Q: What surface of the target does the binder cover?

A: A mostly helical face of a putative head tail joining protein, with both nonpolar and charged side chains. Every structure and binding verdict here comes from prediction, not measurement.

Q: The target sequence is: MIVSLEEIKEYLRLEADYKEDDNLLLSLLKAAEEDLENRTGKVFNETNKSELVSLYVKMYVAEQYEKRGATESNSEKVRFVLESIISQISICSRY

The starting 66-residue minibinder, our first working design, is: SPSHEEILEMMEDGGEPTLRDAYRELLQLARRVEGSDPERAAALRRIMDGIADIYRYRAAARRARQ

Predicted complex (target, then binder):
Amino acid sequence: MIVSLEEIKEYLRLEADYKEDDNLLLSLLKAAEEDLENRTGKVFNETNKSELVSLYVKMYVAEQYEKRGATESNSEKVRFVLESIISQISICSRY
Amino acid sequence: SPSHEEILEMMEDGGEPTLRDAYRELLQLARRVEGSDPERAAALRRIMDGIADIYRYRAAARRARQ
Repeated sequence: MIVSLEEIKEYLRLEADYKEDDNLLLSLLKAAEEDLENRTGKVFNETNKSELVSLYVKMYVAEQYEKRGATESNSEKVRFVLESIISQISICSRY
Repeated sequence: SPSHEEILEMMEDGGEPTLRDAYRELLQLARRVEGSDPERAAALRRIMDGIADIYRYRAAARRARQ
């Protein structure tokens, strides 16, 4: 697990005792990790993860979770940033 | 070229909290690692440069308006 449920809730500014979306958030976290692995060809864990890898997962989940109320062009800009992160993870030997 | 502050303001004005949060984190991370791991810092700055290009013409248009 790259990002914990507690970490993503803090990132989304959800209260720790707000549990109604926990199963959704866990599903989104898993989807983000699978997407990252598919796009980079790398498997990440506590040993080899970085803050940039964690940001990818957080940003992916935030986009999916918050677009319940947003239906438009911001998704394209977020997708651009996500692809830029993938490119740097793949090209930069330090990641 | 727009400053980091101008970019963050445009993201706030545009209602783009996911972009704003990500950009702020990229900037803080790049600053934190630049002395110890300049290759990682350079990678992070390349991502931020790409984002800045999205906003470059909007920033210029904003400054031209009086």

Would R40→Q, in the binder's third helix, likely compromise its hold?

A: Yes, the predicted hold weakens. R40 lies against target R94 and Y95 and hydrogen-bonds to the R94 backbone, despite their like charges. The shorter glutamine only grazes them, suggesting that lost packing outweighs any relief from repulsion.

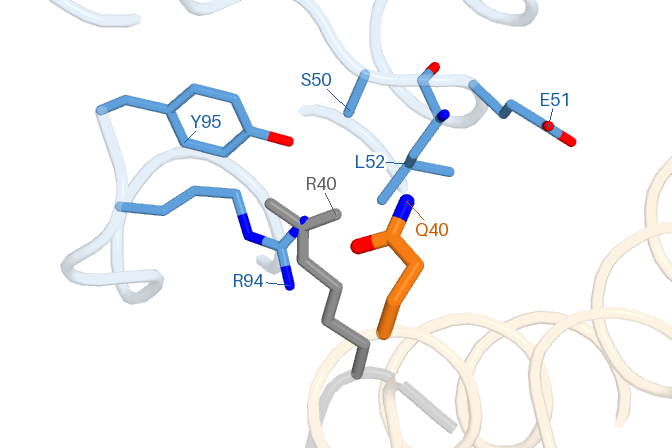
R40→Q beside target S50, E51, L52, R94 and Y95, with the old side chain gray, the new one orange and target residues blue. These views use one predicted model apiece and draw its polar contacts as dashes; the discussion ignores those that don't recur across predictions.

Q: Is the Q28→R mutant a stronger binder?

A: Yes, it is predicted to be far stronger and becomes the working design. Q28, in the second helix, has no steady target contact. Arginine forms a salt bridge with target E51, which probably explains the gain, although binder E25 loses its bridge to target K58.

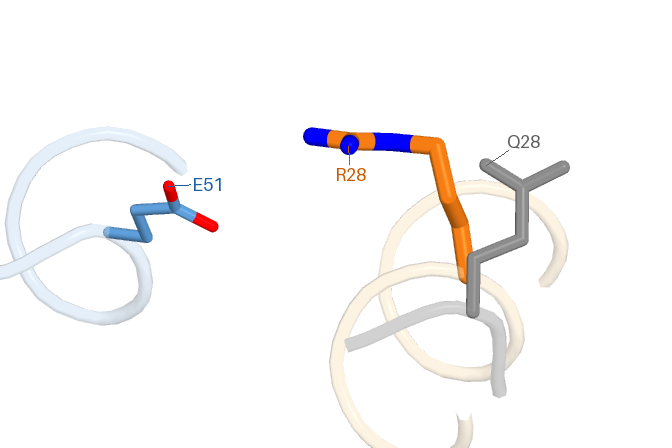
Q28→R beside target E51.

Q: Is L19→K + L29→F + R32→E worth pursuing for binding?

A: No, predicted binding is far worse. In the second helix, L19 contacts target K77 and V78, while L29 and R32 meet target E51. The mutant has no reliable pose, so repulsion from K77 and E51 is only a possible explanation.

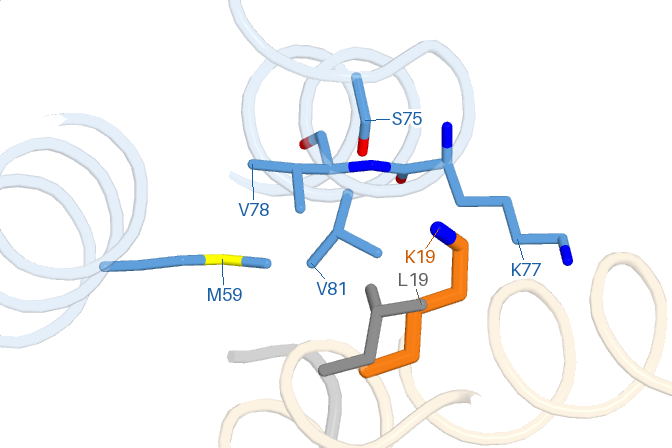
L19→K laid onto the earlier pose, near target M59, S75, K77, V78 and V81.

Q: Would A52→V likely loosen the binder's hold?

A: Unlikely; the predicted hold stays about the same, so A52 remains. Neither side chain at this third-helix position steadily touches the target.

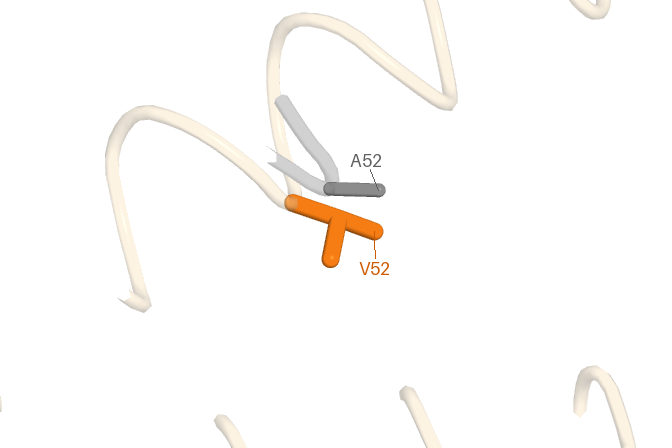
A52→V, with the old binder laid onto the new pose and no target residue close enough to draw.

Q: Does E39→V make a stronger binder?

A: No, it is expected to bind about as well and is not kept. E39, in the third helix, contacts target C92 and R94 and hydrogen-bonds to S93. Valine gives these up, so they seem dispensable, though a new salt bridge from binder R65 to target E72 may compensate.

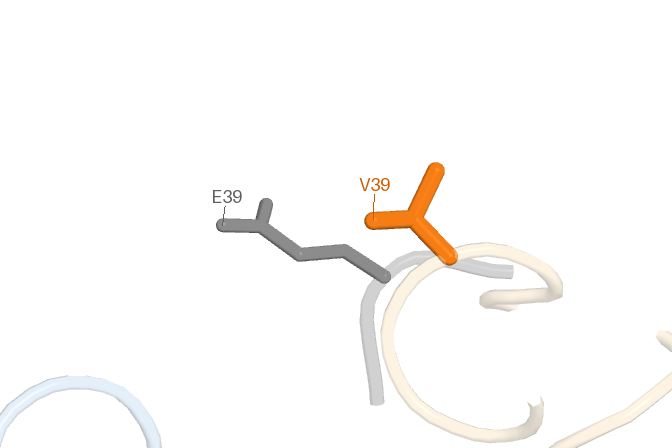
E39→V, with the old binder laid onto the new pose and no target residue within drawing range.

Q: Is D37→E + R40→E + I47→H worth pursuing?

A: No, computed binding is far worse. Both glutamates form salt bridges with target R94. In the third helix, I47 nestles among target L52, S84, I85 and Q88; histidine hydrogen-bonds to S84 and Q88 but leaves L52, and binder I51 loses target V81. A polar ring may suit this patch poorly, but its effect is not isolated.

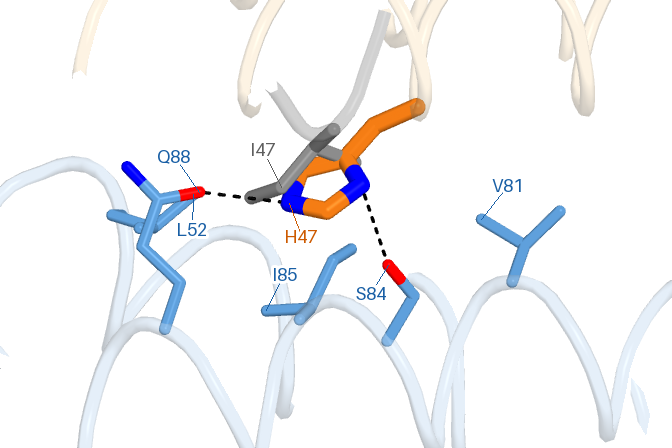
I47→H among target L52, V81, S84, I85 and Q88.

Q: With binder R28 present, would R40→Q likely compromise the hold?

A: Yes, and the predicted loss is large. Glutamine again gives up arginine's backbone hydrogen bond and packing at target R94 and Y95, while binder A43 loses target Q88.

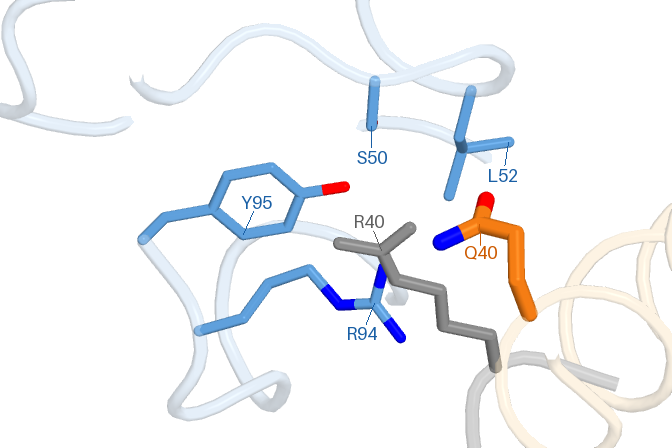
R40→Q beside target S50, L52, R94 and Y95.

Q: Is the mutant with R40→E alone stronger?

A: No, it is modelled as weaker. Glutamate pairs with target R94 and hydrogen-bonds to S50, Y95 and the backbone of E51 and L52, but lacks arginine's packing. These polar bonds may not repay the cost of stripping water from a carboxylate.

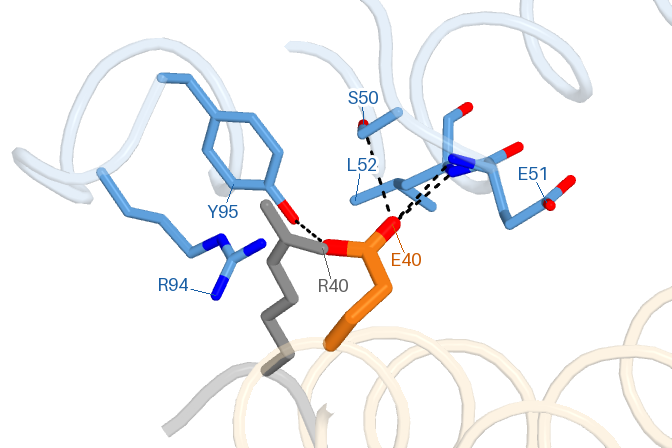
R40→E beside target S50, E51, L52, R94 and Y95.

Q: Is I54→F worth taking further?

A: No, it is predicted to bind far worse. Both side chains rest on target K77 and F80 from the third helix, so the contacts do not explain the drop.

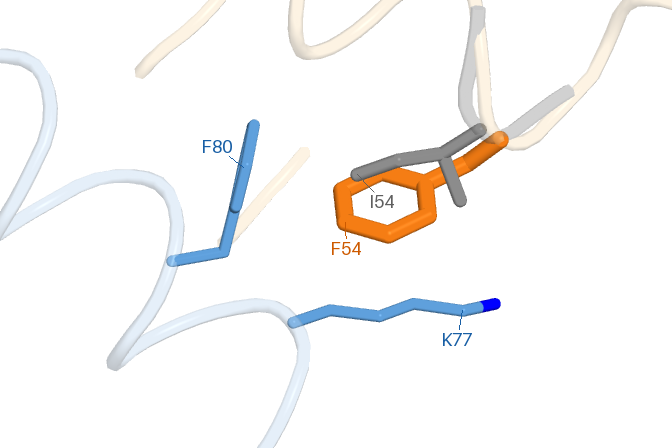
I54→F beside target K77 and F80.

Q: Would R40→D + A43→T + G50→L likely weaken the grip?

A: Yes, the modelled grip weakens greatly. Along the third helix, aspartate bridges to target R94 without packing against Y95, and threonine largely loses alanine's contacts with target Q88, C92 and Y95. Leucine adds packing against target F80 and V81, apparently too little to compensate.

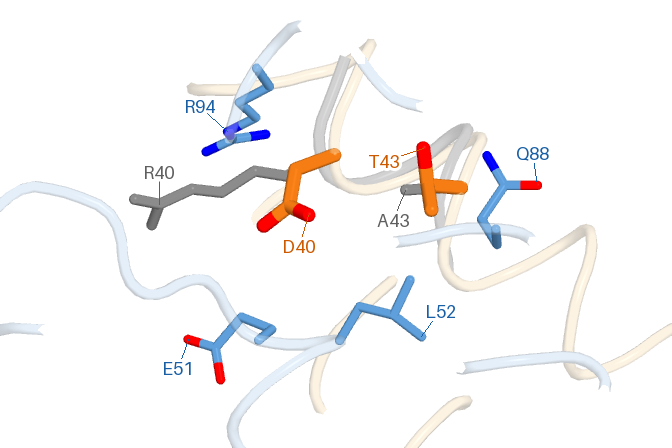
R40→D + A43→T near target E51, L52, Q88 and R94, with the old binder laid onto the new pose.

Q: Is A22→I + L26→F + D37→Q a stronger binder?

A: No, predicted binding is similar, and the working design stands. In the second helix, I22 keeps target M59 and adds Y11, while F26 keeps target L55 and adds L52 and I85. Losses may offset this: Q37, in a loop, lacks the bridge to target R94, and binder L44 leaves target L52.

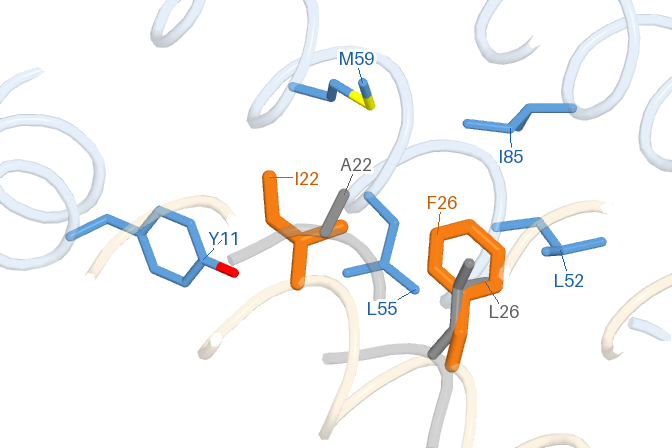
L26→F + A22→I among target Y11, L52, L55, M59 and I85.

Q: Does T18→F + L29→N + R46→T merit pursuing?

A: No, it is expected to bind far worse. T18, in the second helix, hydrogen-bonds to target E63 and touches M59 and V78; phenylalanine instead meets target Y11, L55 and K58 in a shifted pose. N29 loses target E51, and T46 trades target Q88 for F80. No single substitution can be blamed.

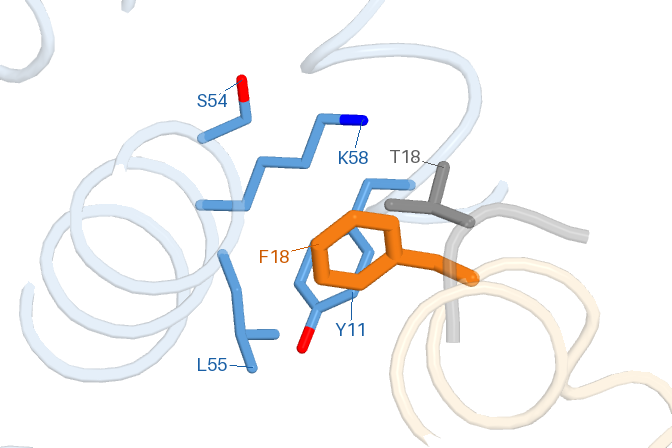
T18→F near target Y11, S54, L55 and K58, with the old binder laid onto the new pose.

Q: Would E25→F + R32→K + D37→Q likely compromise the hold?

A: Yes, the computed hold is weaker. F25 keeps glutamate's contact with target L55 and adds E51, but K32 and Q37 lose the salt bridges to target E51 and R94, respectively. Binder L29 also leaves E51. Together these losses plausibly outweigh the added packing.

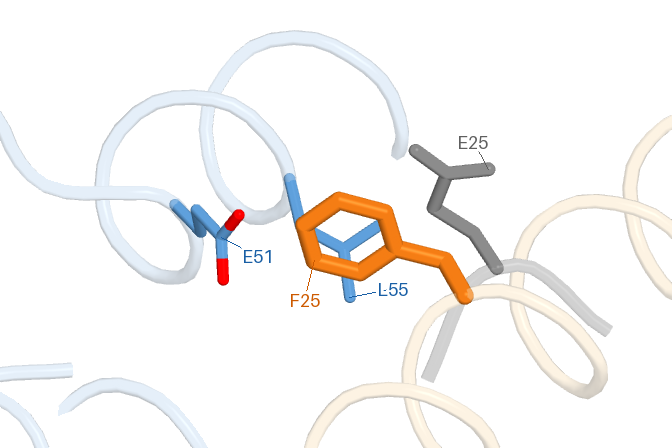
E25→F beside target E51 and L55.

Q: Is the A30→F + D37→Y + R40→F mutant stronger?

A: Yes, it is predicted to be stronger and becomes the working design. F40 lies against target L52, Q88 and Y95, without arginine's like charge beside target R94. Y37 gives up the R94 bridge and only brushes Y95, while binder position 30 still has no steady contact. Binder V33 gains Y95, and E25 regains target K58. A ring on this largely nonpolar patch is a plausible cause, but the three substitutions are not separated.

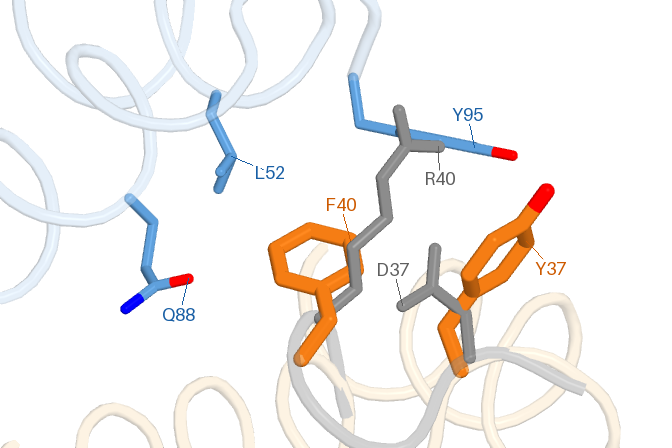
R40→F + D37→Y near target L52, Q88 and Y95, with the old binder laid onto the new pose.

Q: Is Y57→L worth pursuing for binding?

A: No, modelled binding is far worse. Y57, in the third helix, rests against target N74 and K77. Leucine may be unable to replace that broad ring, but the mutant cannot be placed reliably enough to tell.

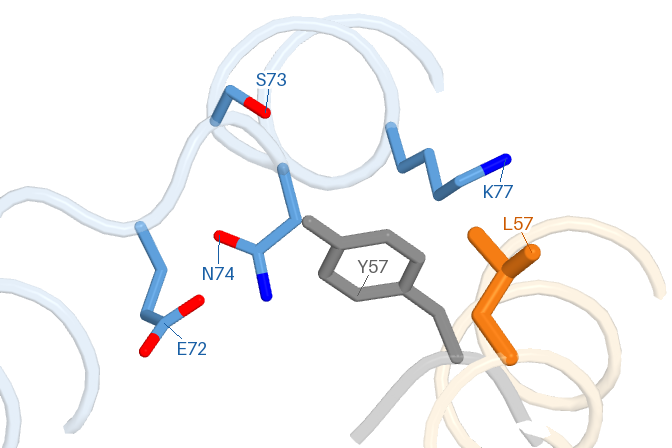
Y57→L laid onto the earlier pose, near target E72, S73, N74 and K77.

Q: Would E25→W + A43→L + R65→A likely loosen the hold?

A: Yes, severely in the prediction. E25 bridges to target K58, A43 sits against target Q88, and R65 skims target E72. The larger side chains might crowd the interface, but with no dependable pose the cause stays open.

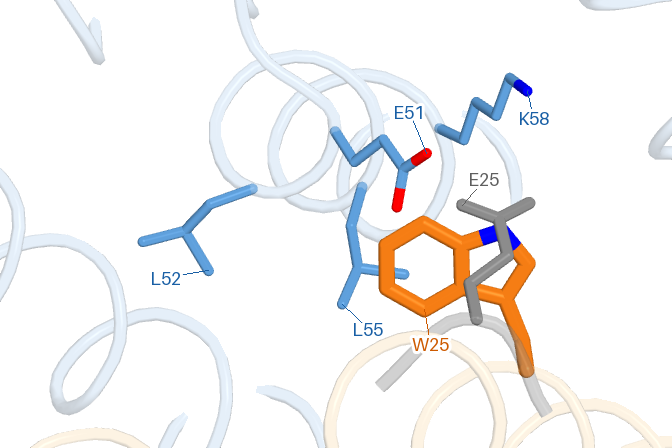
E25→W near target E51, L52, L55 and K58.

Q: Does L26→F alone give a stronger binder?

A: No, it is computed to bind about as well, so L26 stays. The ring extends contact from target L55 to L52, M59 and I85, but binder L44 loses target L52 and binder E25 loses its salt bridge. This looks like an even exchange.

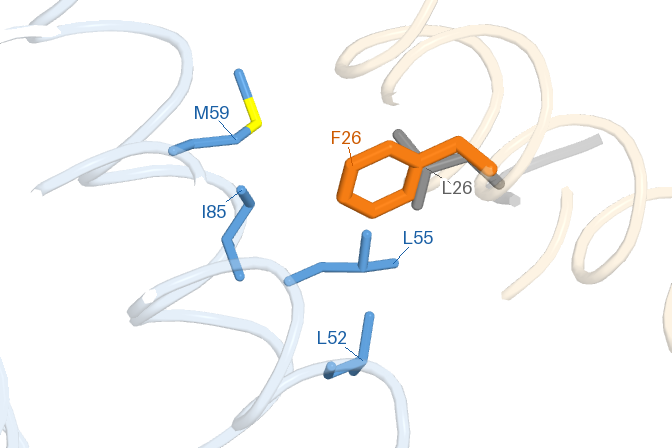
L26→F among target L52, L55, M59 and I85.

Q: Is Y37→W worth following up?

A: No, predicted binding is far worse. Where tyrosine grazes target Y95, tryptophan leans on target R94, and the pose shifts. Binder P17 loses target R13, and binder T18 loses its backbone hydrogen bond to target Y11 while gaining M59 and V78. Extra bulk in this loop may unsettle distant contacts.

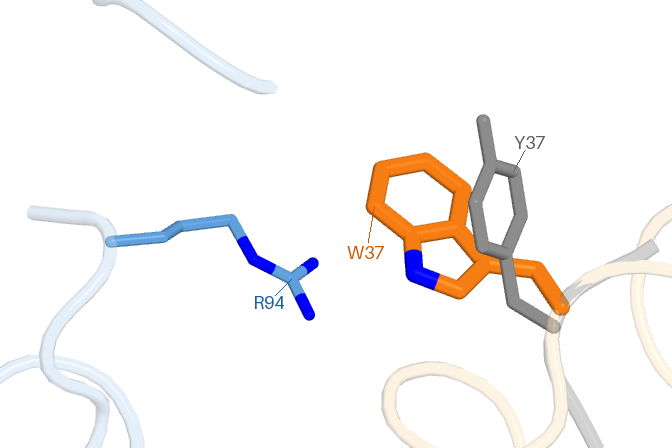
Y37→W beside target R94, with the old binder laid onto the new pose.

Q: Would I51→V likely compromise the hold?

A: Unlikely; the expected hold is about the same, and I51 stays. In the third helix, valine keeps target V81 but loses M59, suggesting that this second contact matters little.

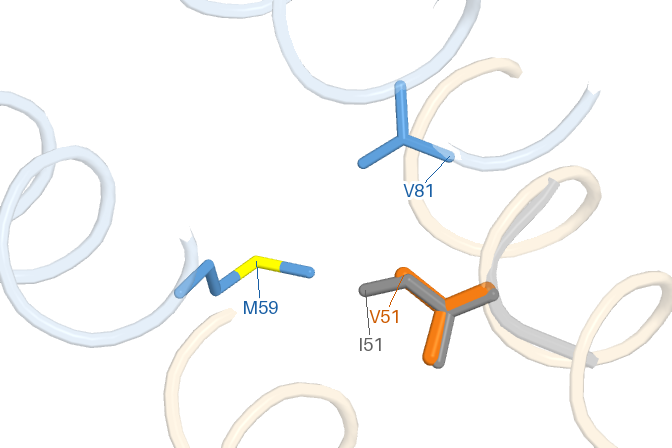
I51→V beside target M59 and V81.

Q: Which design comes out best overall?

A: The one with Q28→R + A30→F + D37→Y + R40→F, predicted to bind far better than the start, with a confidently modelled interface.

Its sequence is: SPSHEEILEMMEDGGEPTLRDAYRELLRLFRRVEGSYPEFAAALRRIMDGIADIYRYRAAARRARQ

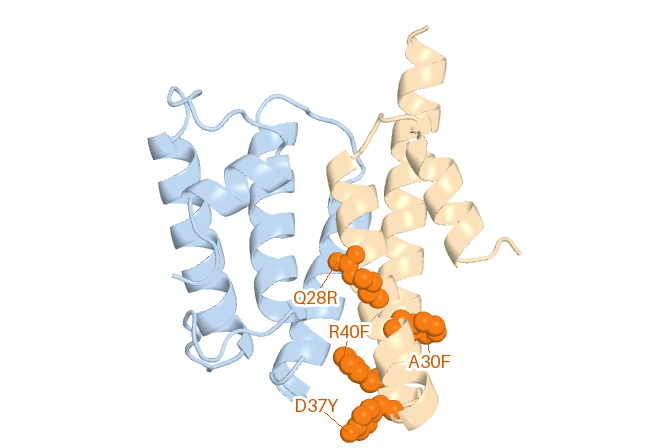
The whole final complex, with the target pale blue, the binder pale orange and side chains that differ from the start as orange spheres.

Q: What does this target want from a binder?

A: The predictions favor nonpolar packing from two helices, flanked by salt bridges. Binder position 40 appears to need a large side chain lying against target Y95, with phenylalanine in the best combination. Further along, they favor binder I47 against target S84 and I85, isoleucine or valine at 51 against target V81, and I54 and Y57 near target K77.

In the second helix, arginine at 28 gives the clearest single predicted gain, though its bridge to target E51 is not a steady contact in the final model. There, binder R32 pairs with E51, and binder D21 and E25 pair with target R13 and K58.

The predictions disfavor glutamine or acidic residues at binder position 40, phenylalanine at 54, leucine at 57 and tryptophan at 37. Extra contacts alone, as with F26, do not ensure better predicted binding.